User: A tryptophan, one of an adjacent pair in a helix, stands out at the site on Gp148 that this 80-residue minibinder faces.

The target sequence is MRGGVTLEKFQRVSKNDVVTMSFVGYDGVEFTMDLRIEMAMSEHTLNQCLLEQPGKYAWWATVYSDAKAVLEQEEFNLSILEAELGNEARDVIESQGGKATVANVKDYVLVQPQYKELKGSVIWWRGHVSKLKYVVGAFEQRSNSLAQLGAQLRADKKQV

The starting binder is SSSDDEDEEDEEEEFEEQAKLRRLAAKIFFLIMKKGHNAPSSDFEELSSLARKLHIVSSAMRSGNLNREELEAMEAELES

Here is the predicted structure of the unmutated complex.
């Protein structure tokens, strides 16, 4: 549960809104995942969940790590591009008799097609990495919940 | 002025190649997501292959030194 605090009624944001995730492809095609379905567990499915958990967790962690590596590489590329375009902006502005201020250098950089393309890529990867970090965290929590459910069920069987 | 026309064509071609690389990286990632969401654990080899392709394309986006034939082969493989 988000927040970790039990309220008499879940405020406010429905559980479906909180746990539903969408991933948008670069071409705009959407992939949607319902984390409640991915994280489902019960007394009747516990053994299957325990068998599947390490593989699911490892896979999502790998996907997250791969996406994060691409994001970090694009962020580095963006910082290099910003420096190169900043130098270009100063040269152009000064050749036209202007003063290269922080503000007009930034304005020059922001409208360059290369900047827009790379910044868009960074934003795209950052959004997906953020969602994947949440998914990985949810599977970590699921591992603990499965262990606790198993211990509780064994304790309950001792009383029966 | 005449050299400016040649430089413009080269820059336009490089920009388009970078845009293709980014679309290819996103496409590979989307395939990883789609296959992993529905796939049983038996598909780890295929997912590892896709992850390696993602690394190759990502490195090419930084360096610009990916063989065009390799990119085209990779793209054709993904379309199948």
């Amino acid at each position: 549960m988000r927040g970790g605090v039990t309220l008499e009624k879940f405020q406010r944001v429905s559980k479906n809104d909180v746990v539903t995730m969408s991933f948008v492809g670069y071409d705009g095609v959407e992939f949607t995942m319902d984390l409640r379905i991915e994280m489902a567990m019960s007394e009747h499915t516990l053994n299957q969940c325990l068998l599947e958990q390490p593989g699911k967790y490892a896979w999502w962690a790998t996907v997250y790590s791969d996406a994060k590596a691409v994001l970090e590489q694009e962020e580095f590329n963006l910082s290099i591009l910003e420096a190169e375009l900043g130098n270009e902006a100063r040269d152009v502005i000064e050749s036209q008799g202007g003063k290269a201020t922080v503000a007009n250098v930034k304005d020059y950089v922001l409208v360059q097609p290369q900047y827009k393309e790379l910044k868009g890529s960074v934003i795209w990867w950052r959004g997906h990495v953020s969602k994947l970090k949440y998914v990985v965290g949810a599977f970590e929590q699921r591992s603990n919940s499965l262990a606790q459910l198993g211990a509780q069920l064994r304790a309950d069987k001792k009383q029966v | 002025s005449s050299s400016d026309d040649e430089d413009e064509e080269d820059e336009e071609e490089e920009f388009e190649e970078q845009a293709k690389l980014r679309r290819l990286a996103a496409k590979i990632f989307f395939l990883i997501m789609k296959k992993g969401h529905n796939a049983p654990s038996s598909d780890f080899e295929e997912l590892s292959s896709l992850a390696r392709k993602l690394h190759i394309v990502s490195s090419a986006m930084r360096s610009g030194n990916l063989n065009r034939e390799e990119l085209e082969a990779m793209e054709a493989e993904l379309e199948s």

How do they meet?

Expert: The binder's first helix lies against that pair, the target's Trp124 and Trp125, while its second runs past the target's Trp59 and Val70. Every structure and outcome here comes from prediction, with no experimental test. Each mutant is built on and compared with the reference, the best design so far.

User: Does S41G/A51K give better predicted affinity than the starting design has?

Expert: Yes, better predicted affinity, so it becomes the reference. On the binder's second helix, Ala51 only grazes the target's Asp66. Lys51 forms a salt bridge with it, hydrogen-bonds to Thr62 and rests against Trp59. Binder loop position 41 has no stable contact either way, so the lysine is the likelier contributor, though this mutant cannot separate them.

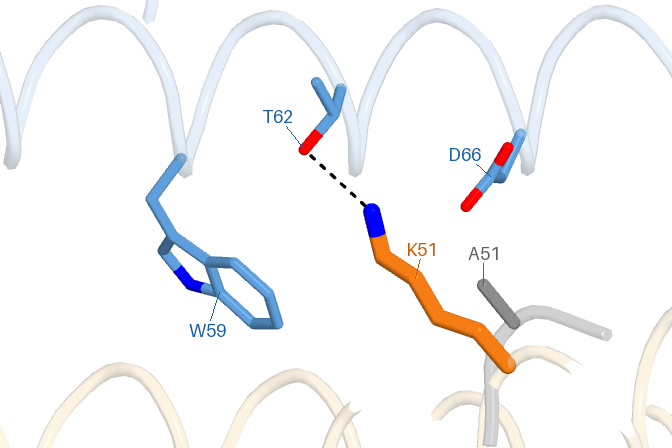
A51K is shown with the old side chain in gray, the new in orange, and the target's Trp59, Thr62 and Asp66 in blue. In every panel, a dashed line is a polar contact in that particular model; the text goes by what most predictions agree on, which may be fewer bonds.

User: Determine whether predicted binding rises after R22K.

Expert: No, it falls in the model. Arg22, on the binder's first helix, forms a salt bridge with the target's Glu74, whereas Lys22 lies against Leu118 instead. Lysine keeps the charge but may lack the reach.

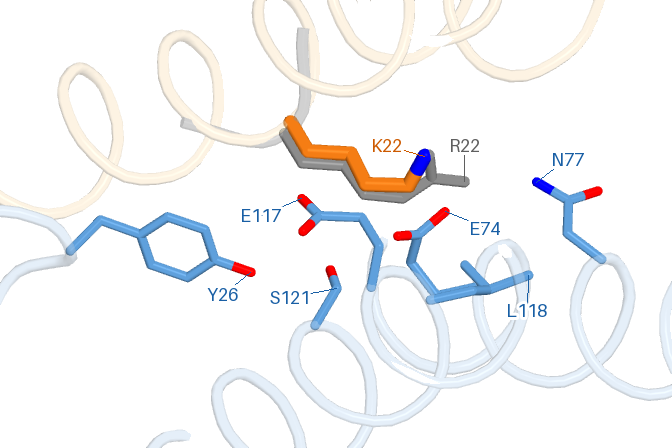
R22K is shown near the target's Glu74, Glu117 and Leu118.

User: Is the binder expected to bind better with A25E/F30V?

Expert: No, far worse, with no reliable modelled pose. In the binder's first helix, Ala25 brushes the target's Trp125, and Phe30 contacts Phe23, Val24, Gly25, Phe31, Trp124 and His128. Valine may underfill that pocket, or glutamate may sit badly beside the tryptophan.

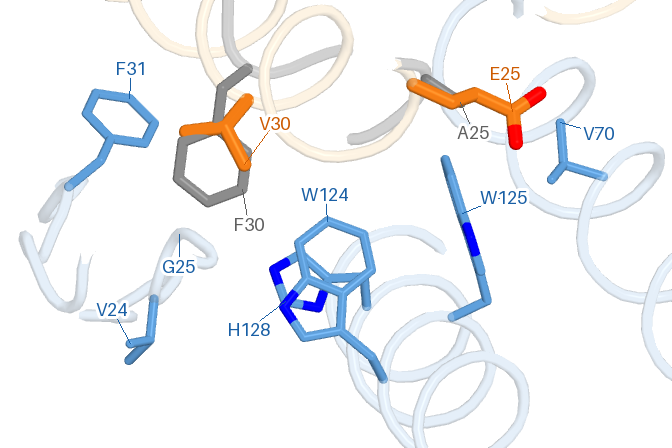
A25E/F30V is shown with the target's Phe31, Trp124, Trp125 and His128.

User: Does F30L improve on the reference's predicted affinity?

Expert: Yes, predicted affinity improves, and this is the new reference. The binder's Leu30 keeps only the target's Phe23 and Trp124 as partners, but binder residues 22, 26 and 29 gain contacts with Ser121, Tyr26 and Trp124, respectively. A less bulky hydrophobic side chain may let the helix settle better.

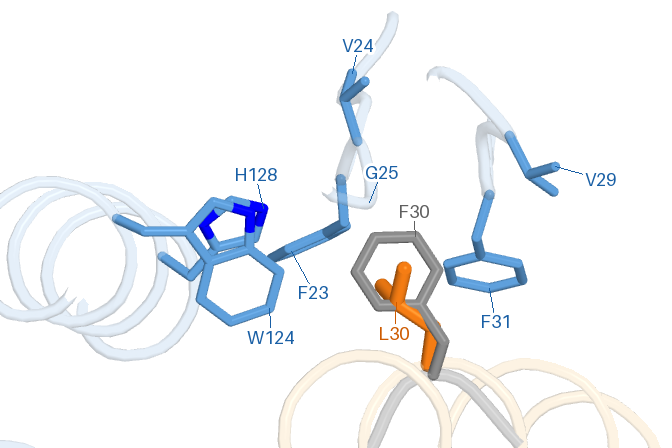
F30L is shown among the target's Phe23, Phe31 and Trp124.

User: Determine whether predicted binding rises after R22K on this background.

Expert: No, it falls sharply in the model. The binder's Lys22 keeps arginine's contact with the target's Ser121 and adds Leu118, but again loses the Glu74 salt bridge. Positive charge alone appears insufficient.

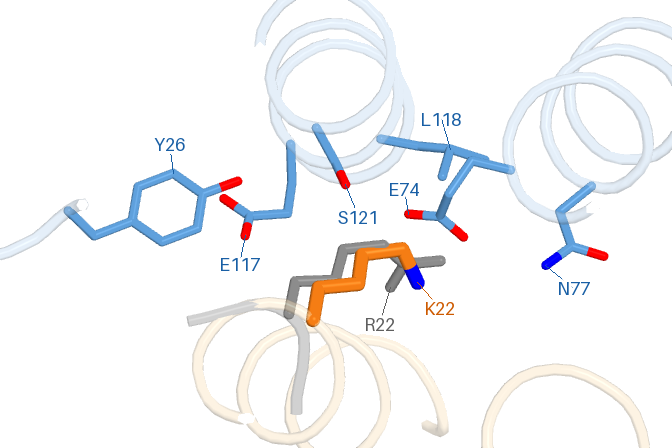
R22K is shown with the target's Glu74, Leu118 and Ser121.

User: Is binding modelled as better with R62E?

Expert: No, it is modelled as about the same, so the reference stands. Arg62, on the binder's second helix, skims the target's Gln73 and Asn77, and Glu62 lies against Gln73. Both partners are neutral, which may explain why reversing the charge matters little.

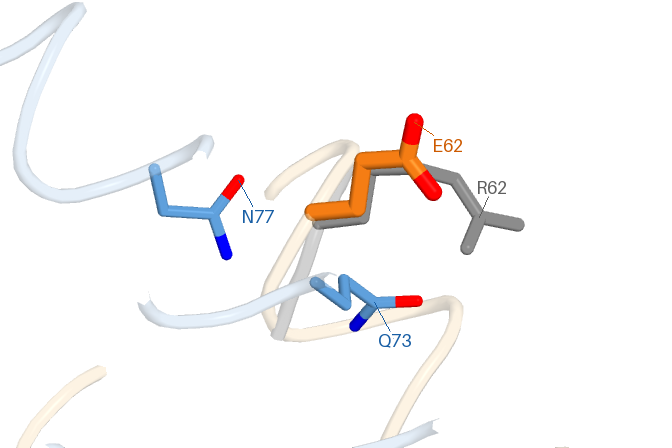
R62E is shown beside the target's Gln73 and Asn77.

User: Does R22E give better computed affinity than the reference has?

Expert: No, much poorer computed affinity. The binder's Glu22 touches the target's Leu118 and Ser121, but replaces the salt bridge with a negative charge close to Glu74 and Glu117. Repulsion probably compounds the lost pairing.

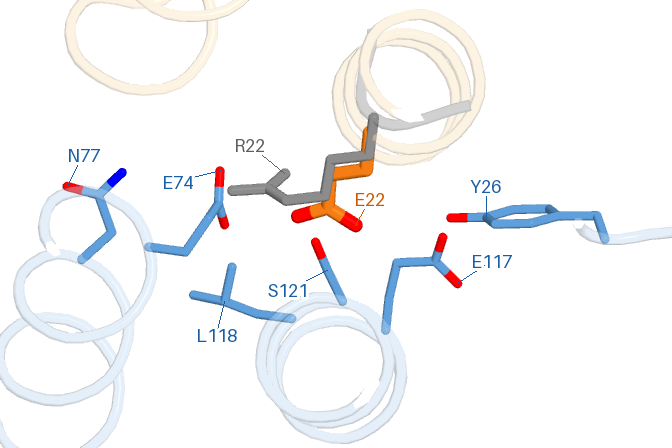
R22E is shown near the target's Glu74, Glu117 and Ser121.

User: Determine whether predicted binding rises after K51A.

Expert: No, it is predicted to fall. The binder's Ala51 gives up the hydrogen bond to the target's Thr62 and the salt bridge with Asp66, and several first-helix contacts shift. Because the binder's Gly41 stays, this isolates a benefit from the lysine.

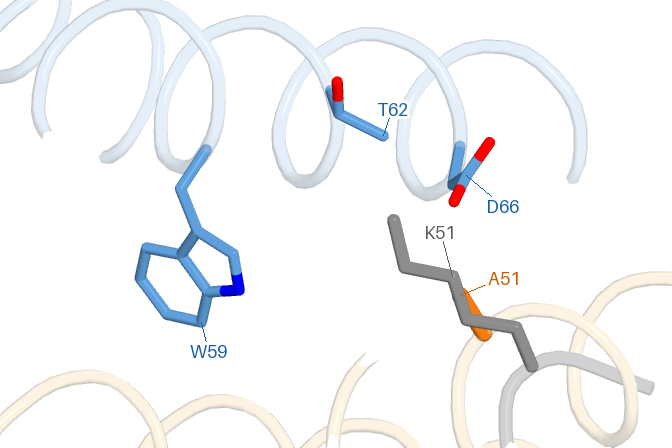
K51A is shown with the target's Trp59, Thr62 and Asp66.

User: Should the binder bind better with S59A?

Expert: No, predicted binding is about the same, and serine stays. Ser59, on the binder's second helix, hardly reaches the target's Gln73, and Ala59 has no lasting contact. The hydroxyl seems to contribute little.

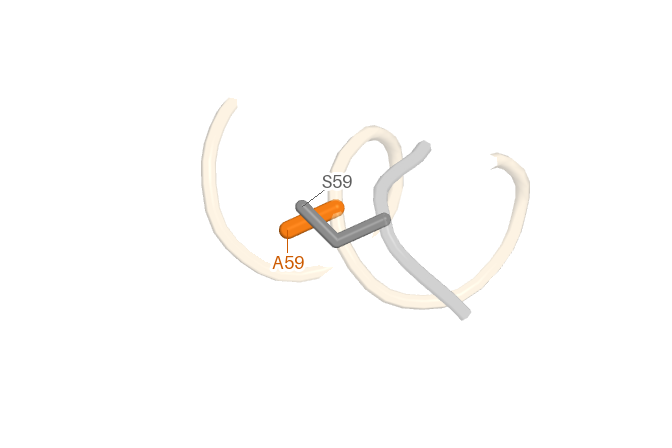
S59A is shown with no target residue close enough to draw.

User: Does L30M/N67D bring better predicted affinity?

Expert: Yes, better predicted affinity, and both substitutions enter the reference. The binder's Met30 keeps leucine's contacts with the target's Phe23 and Trp124 and adds Val24, Gly25 and Glu30. Its long, flexible chain may follow the pocket more closely. Binder loop position 67 has no stable contact before or after, but its share is not isolated.

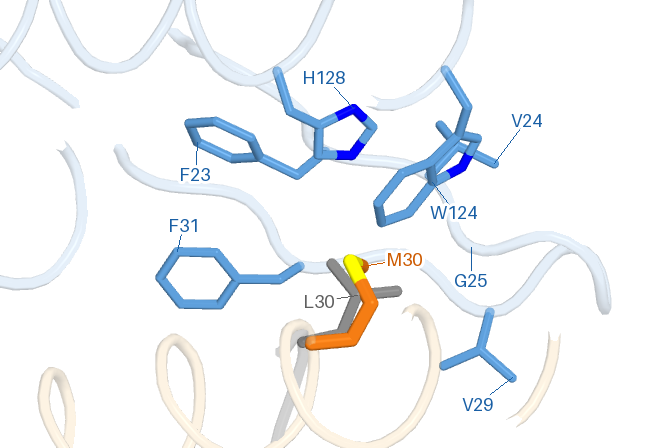
L30M is shown among the target's Phe23, Val24, Gly25 and Trp124.

User: Determine whether modelled binding rises after R22K/F29L.

Expert: No, modelled binding falls steeply, leaving no dependable pose. The binder's Phe29 normally nestles among the target's Val63, Ala67, Trp124, Trp125 and Leu132, where leucine would offer less surface. However, R22K is already unfavorable alone, so leucine's effect is unknown.

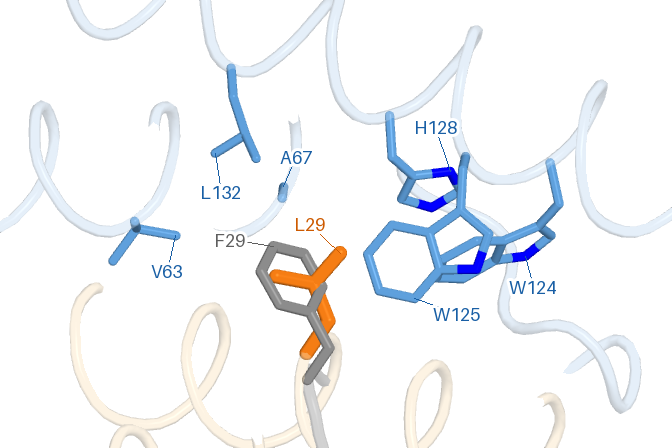
F29L is shown among the target's Val63, Ala67, Trp124 and Trp125.

User: Is the binder predicted to bind better with S58A?

Expert: No, about the same in the model, so the reference is unchanged. With serine or alanine, this position on the binder's second helix makes a backbone hydrogen bond to the target's Gln73, so the hydroxyl appears dispensable.

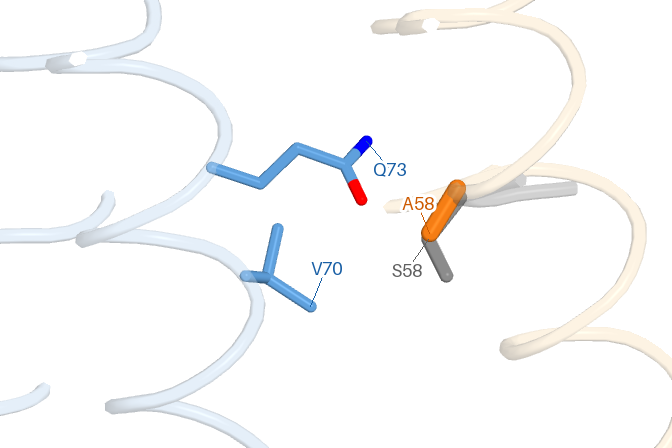
S58A is shown beside the target's Val70 and Gln73.

User: Does R23M/F29Y give better expected affinity?

Expert: No, far poorer expected affinity, and the pose is uncertain. The binder's Arg23 lies on the target's Tyr26 and forms a salt bridge with Glu117, which methionine cannot do. The binder's Tyr29 would bring a hydroxyl into a largely nonpolar pocket. Either could be responsible.

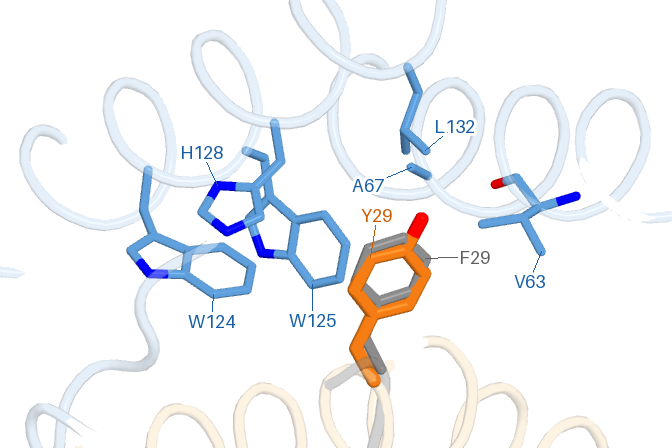
F29Y, overlaid on the earlier design's pose, is shown with the target's Val63, Trp124, Trp125 and Leu132.

User: Determine whether computed binding rises after F29M/M30A.

Expert: No, computed binding drops heavily, without a trustworthy pose. The binder loses both the ring beside the target's Trp125 and the long chain reaching Phe23 and Val24. This probably hollows out the hydrophobic core, though the individual costs are unresolved.

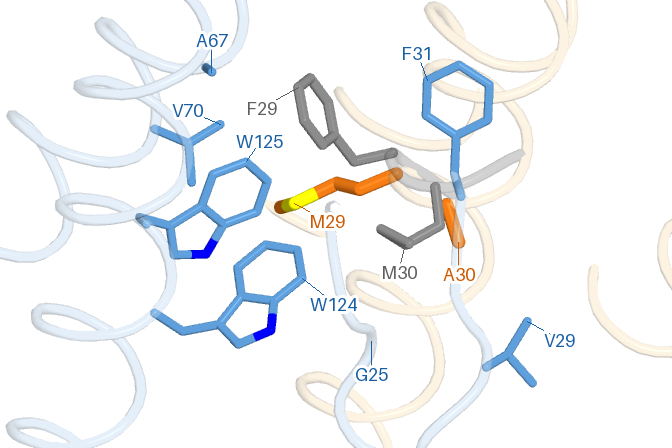
F29M/M30A, overlaid on the earlier design's pose, is shown with the target's Gly25, Ala67, Trp124 and Trp125.

User: Does the model have the binder binding better with L54E?

Expert: Yes, predicted binding is better, making this the reference. Leu54, on the binder's second helix, has only a glancing contact with the target's Trp125. Glu54 lies against Asp66, a like-charge pairing that does not explain the gain. Elsewhere, the binder's Gly36 and His37 gain backbone hydrogen bonds to the target's Lys56, while binder residues 29 and 30 shed some contacts. A shift in pose may be what helps.

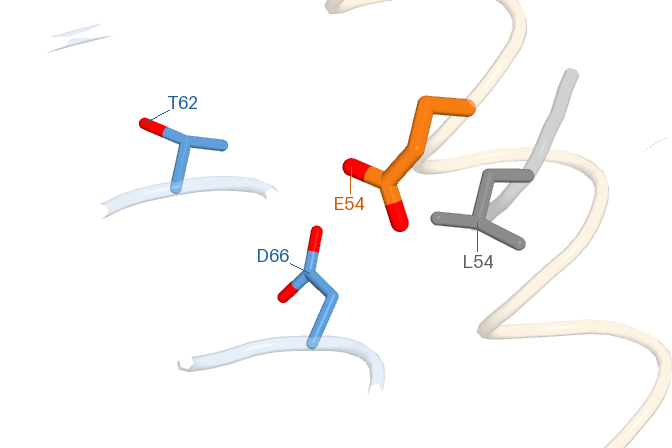
L54E is shown near the target's Thr62 and Asp66, with the old binder overlaid on the new pose.

User: Does F29I/H37I give better predicted affinity than the reference has?

Expert: No, poorer predicted affinity. The binder's Ile29 keeps the target's Trp125 and gains His128, but loses Val63 and Ala67. The binder's Ile37 retains histidine's contacts with the target's Phe31, Met33, Trp60 and Lys56, but loses Glu38. Poorer pocket filling or the missing polar partner could account for it.

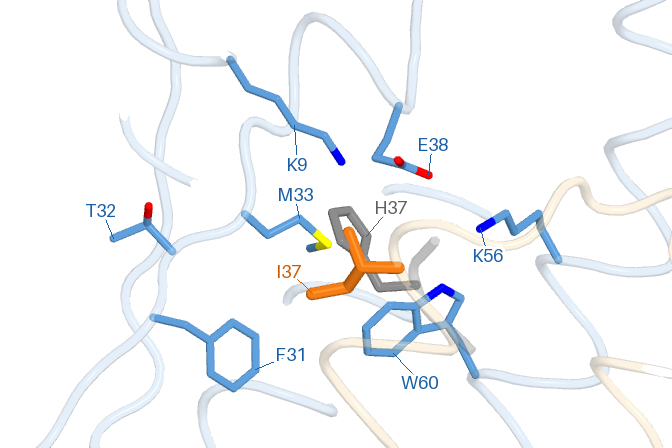
H37I is shown with the target's Phe31, Glu38, Lys56 and Trp60.

User: Determine whether predicted binding rises after L47V/L50R.

Expert: No, predicted binding falls a long way, and no convincing pose emerges. Both leucines, on the binder's second helix, rest on the target's Trp59, and Leu47 also meets Gly55. Shortening one and charging the other plausibly disrupts this hydrophobic cover, though neither is tried alone.

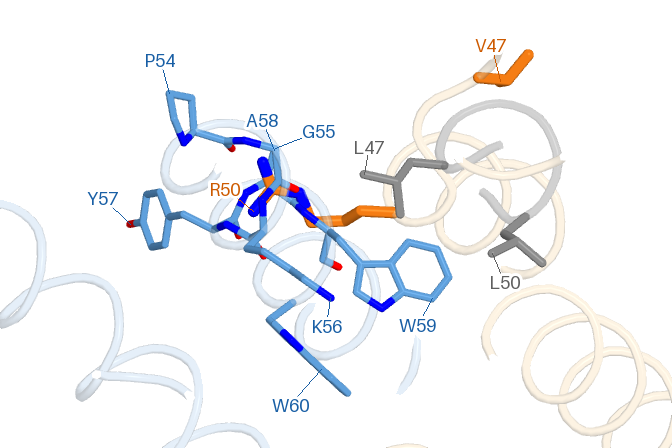
L47V/L50R, overlaid on the earlier design's pose, is shown with the target's Gly55, Lys56 and Trp59.

User: Which design is best overall?

Expert: The one carrying F30M/S41G/A51K/L54E/N67D, which has a confidently modelled interface and is predicted to bind far better than the start.

Its sequence is SSSDDEDEEDEEEEFEEQAKLRRLAAKIFMLIMKKGHNAPGSDFEELSSLKRKEHIVSSAMRSGNLDREELEAMEAELES

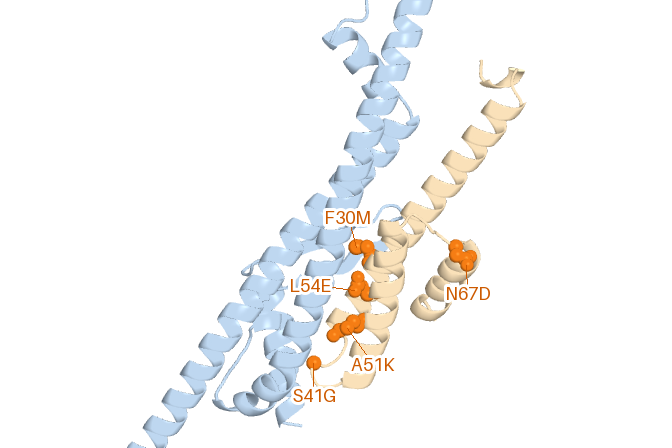
The final complex is shown with the target in pale blue, the binder in pale orange, and side chains that differ from the start as orange spheres.

User: What does this target want from a binder?

Expert: The predictions favor a hydrophobic core with well-placed positive charges around it. At binder position 30, leucine beats phenylalanine against the target's Phe23 and Trp124, and methionine appears in the best design. The binder's Phe29 sits by the target's Trp125, its Met33 meets Phe31 and Trp60, and its Leu47 and Leu50 cover Trp59.

They also favor arginine at binder position 22, paired with the target's Glu74, while the binder's Arg23 pairs with Glu117. Lysine beats alanine at binder position 51, although in the final pose it contacts only the target's Trp59. Glutamate beats leucine at 54 for unclear reasons, and 58, 59 and 62 tolerate the substitutions tried.

The clearest things to avoid are lysine or glutamate at binder position 22. Replacing the binder's Phe29, putting a short side chain at 30, or disturbing the leucine pair also looks risky, though that evidence comes only from double mutants.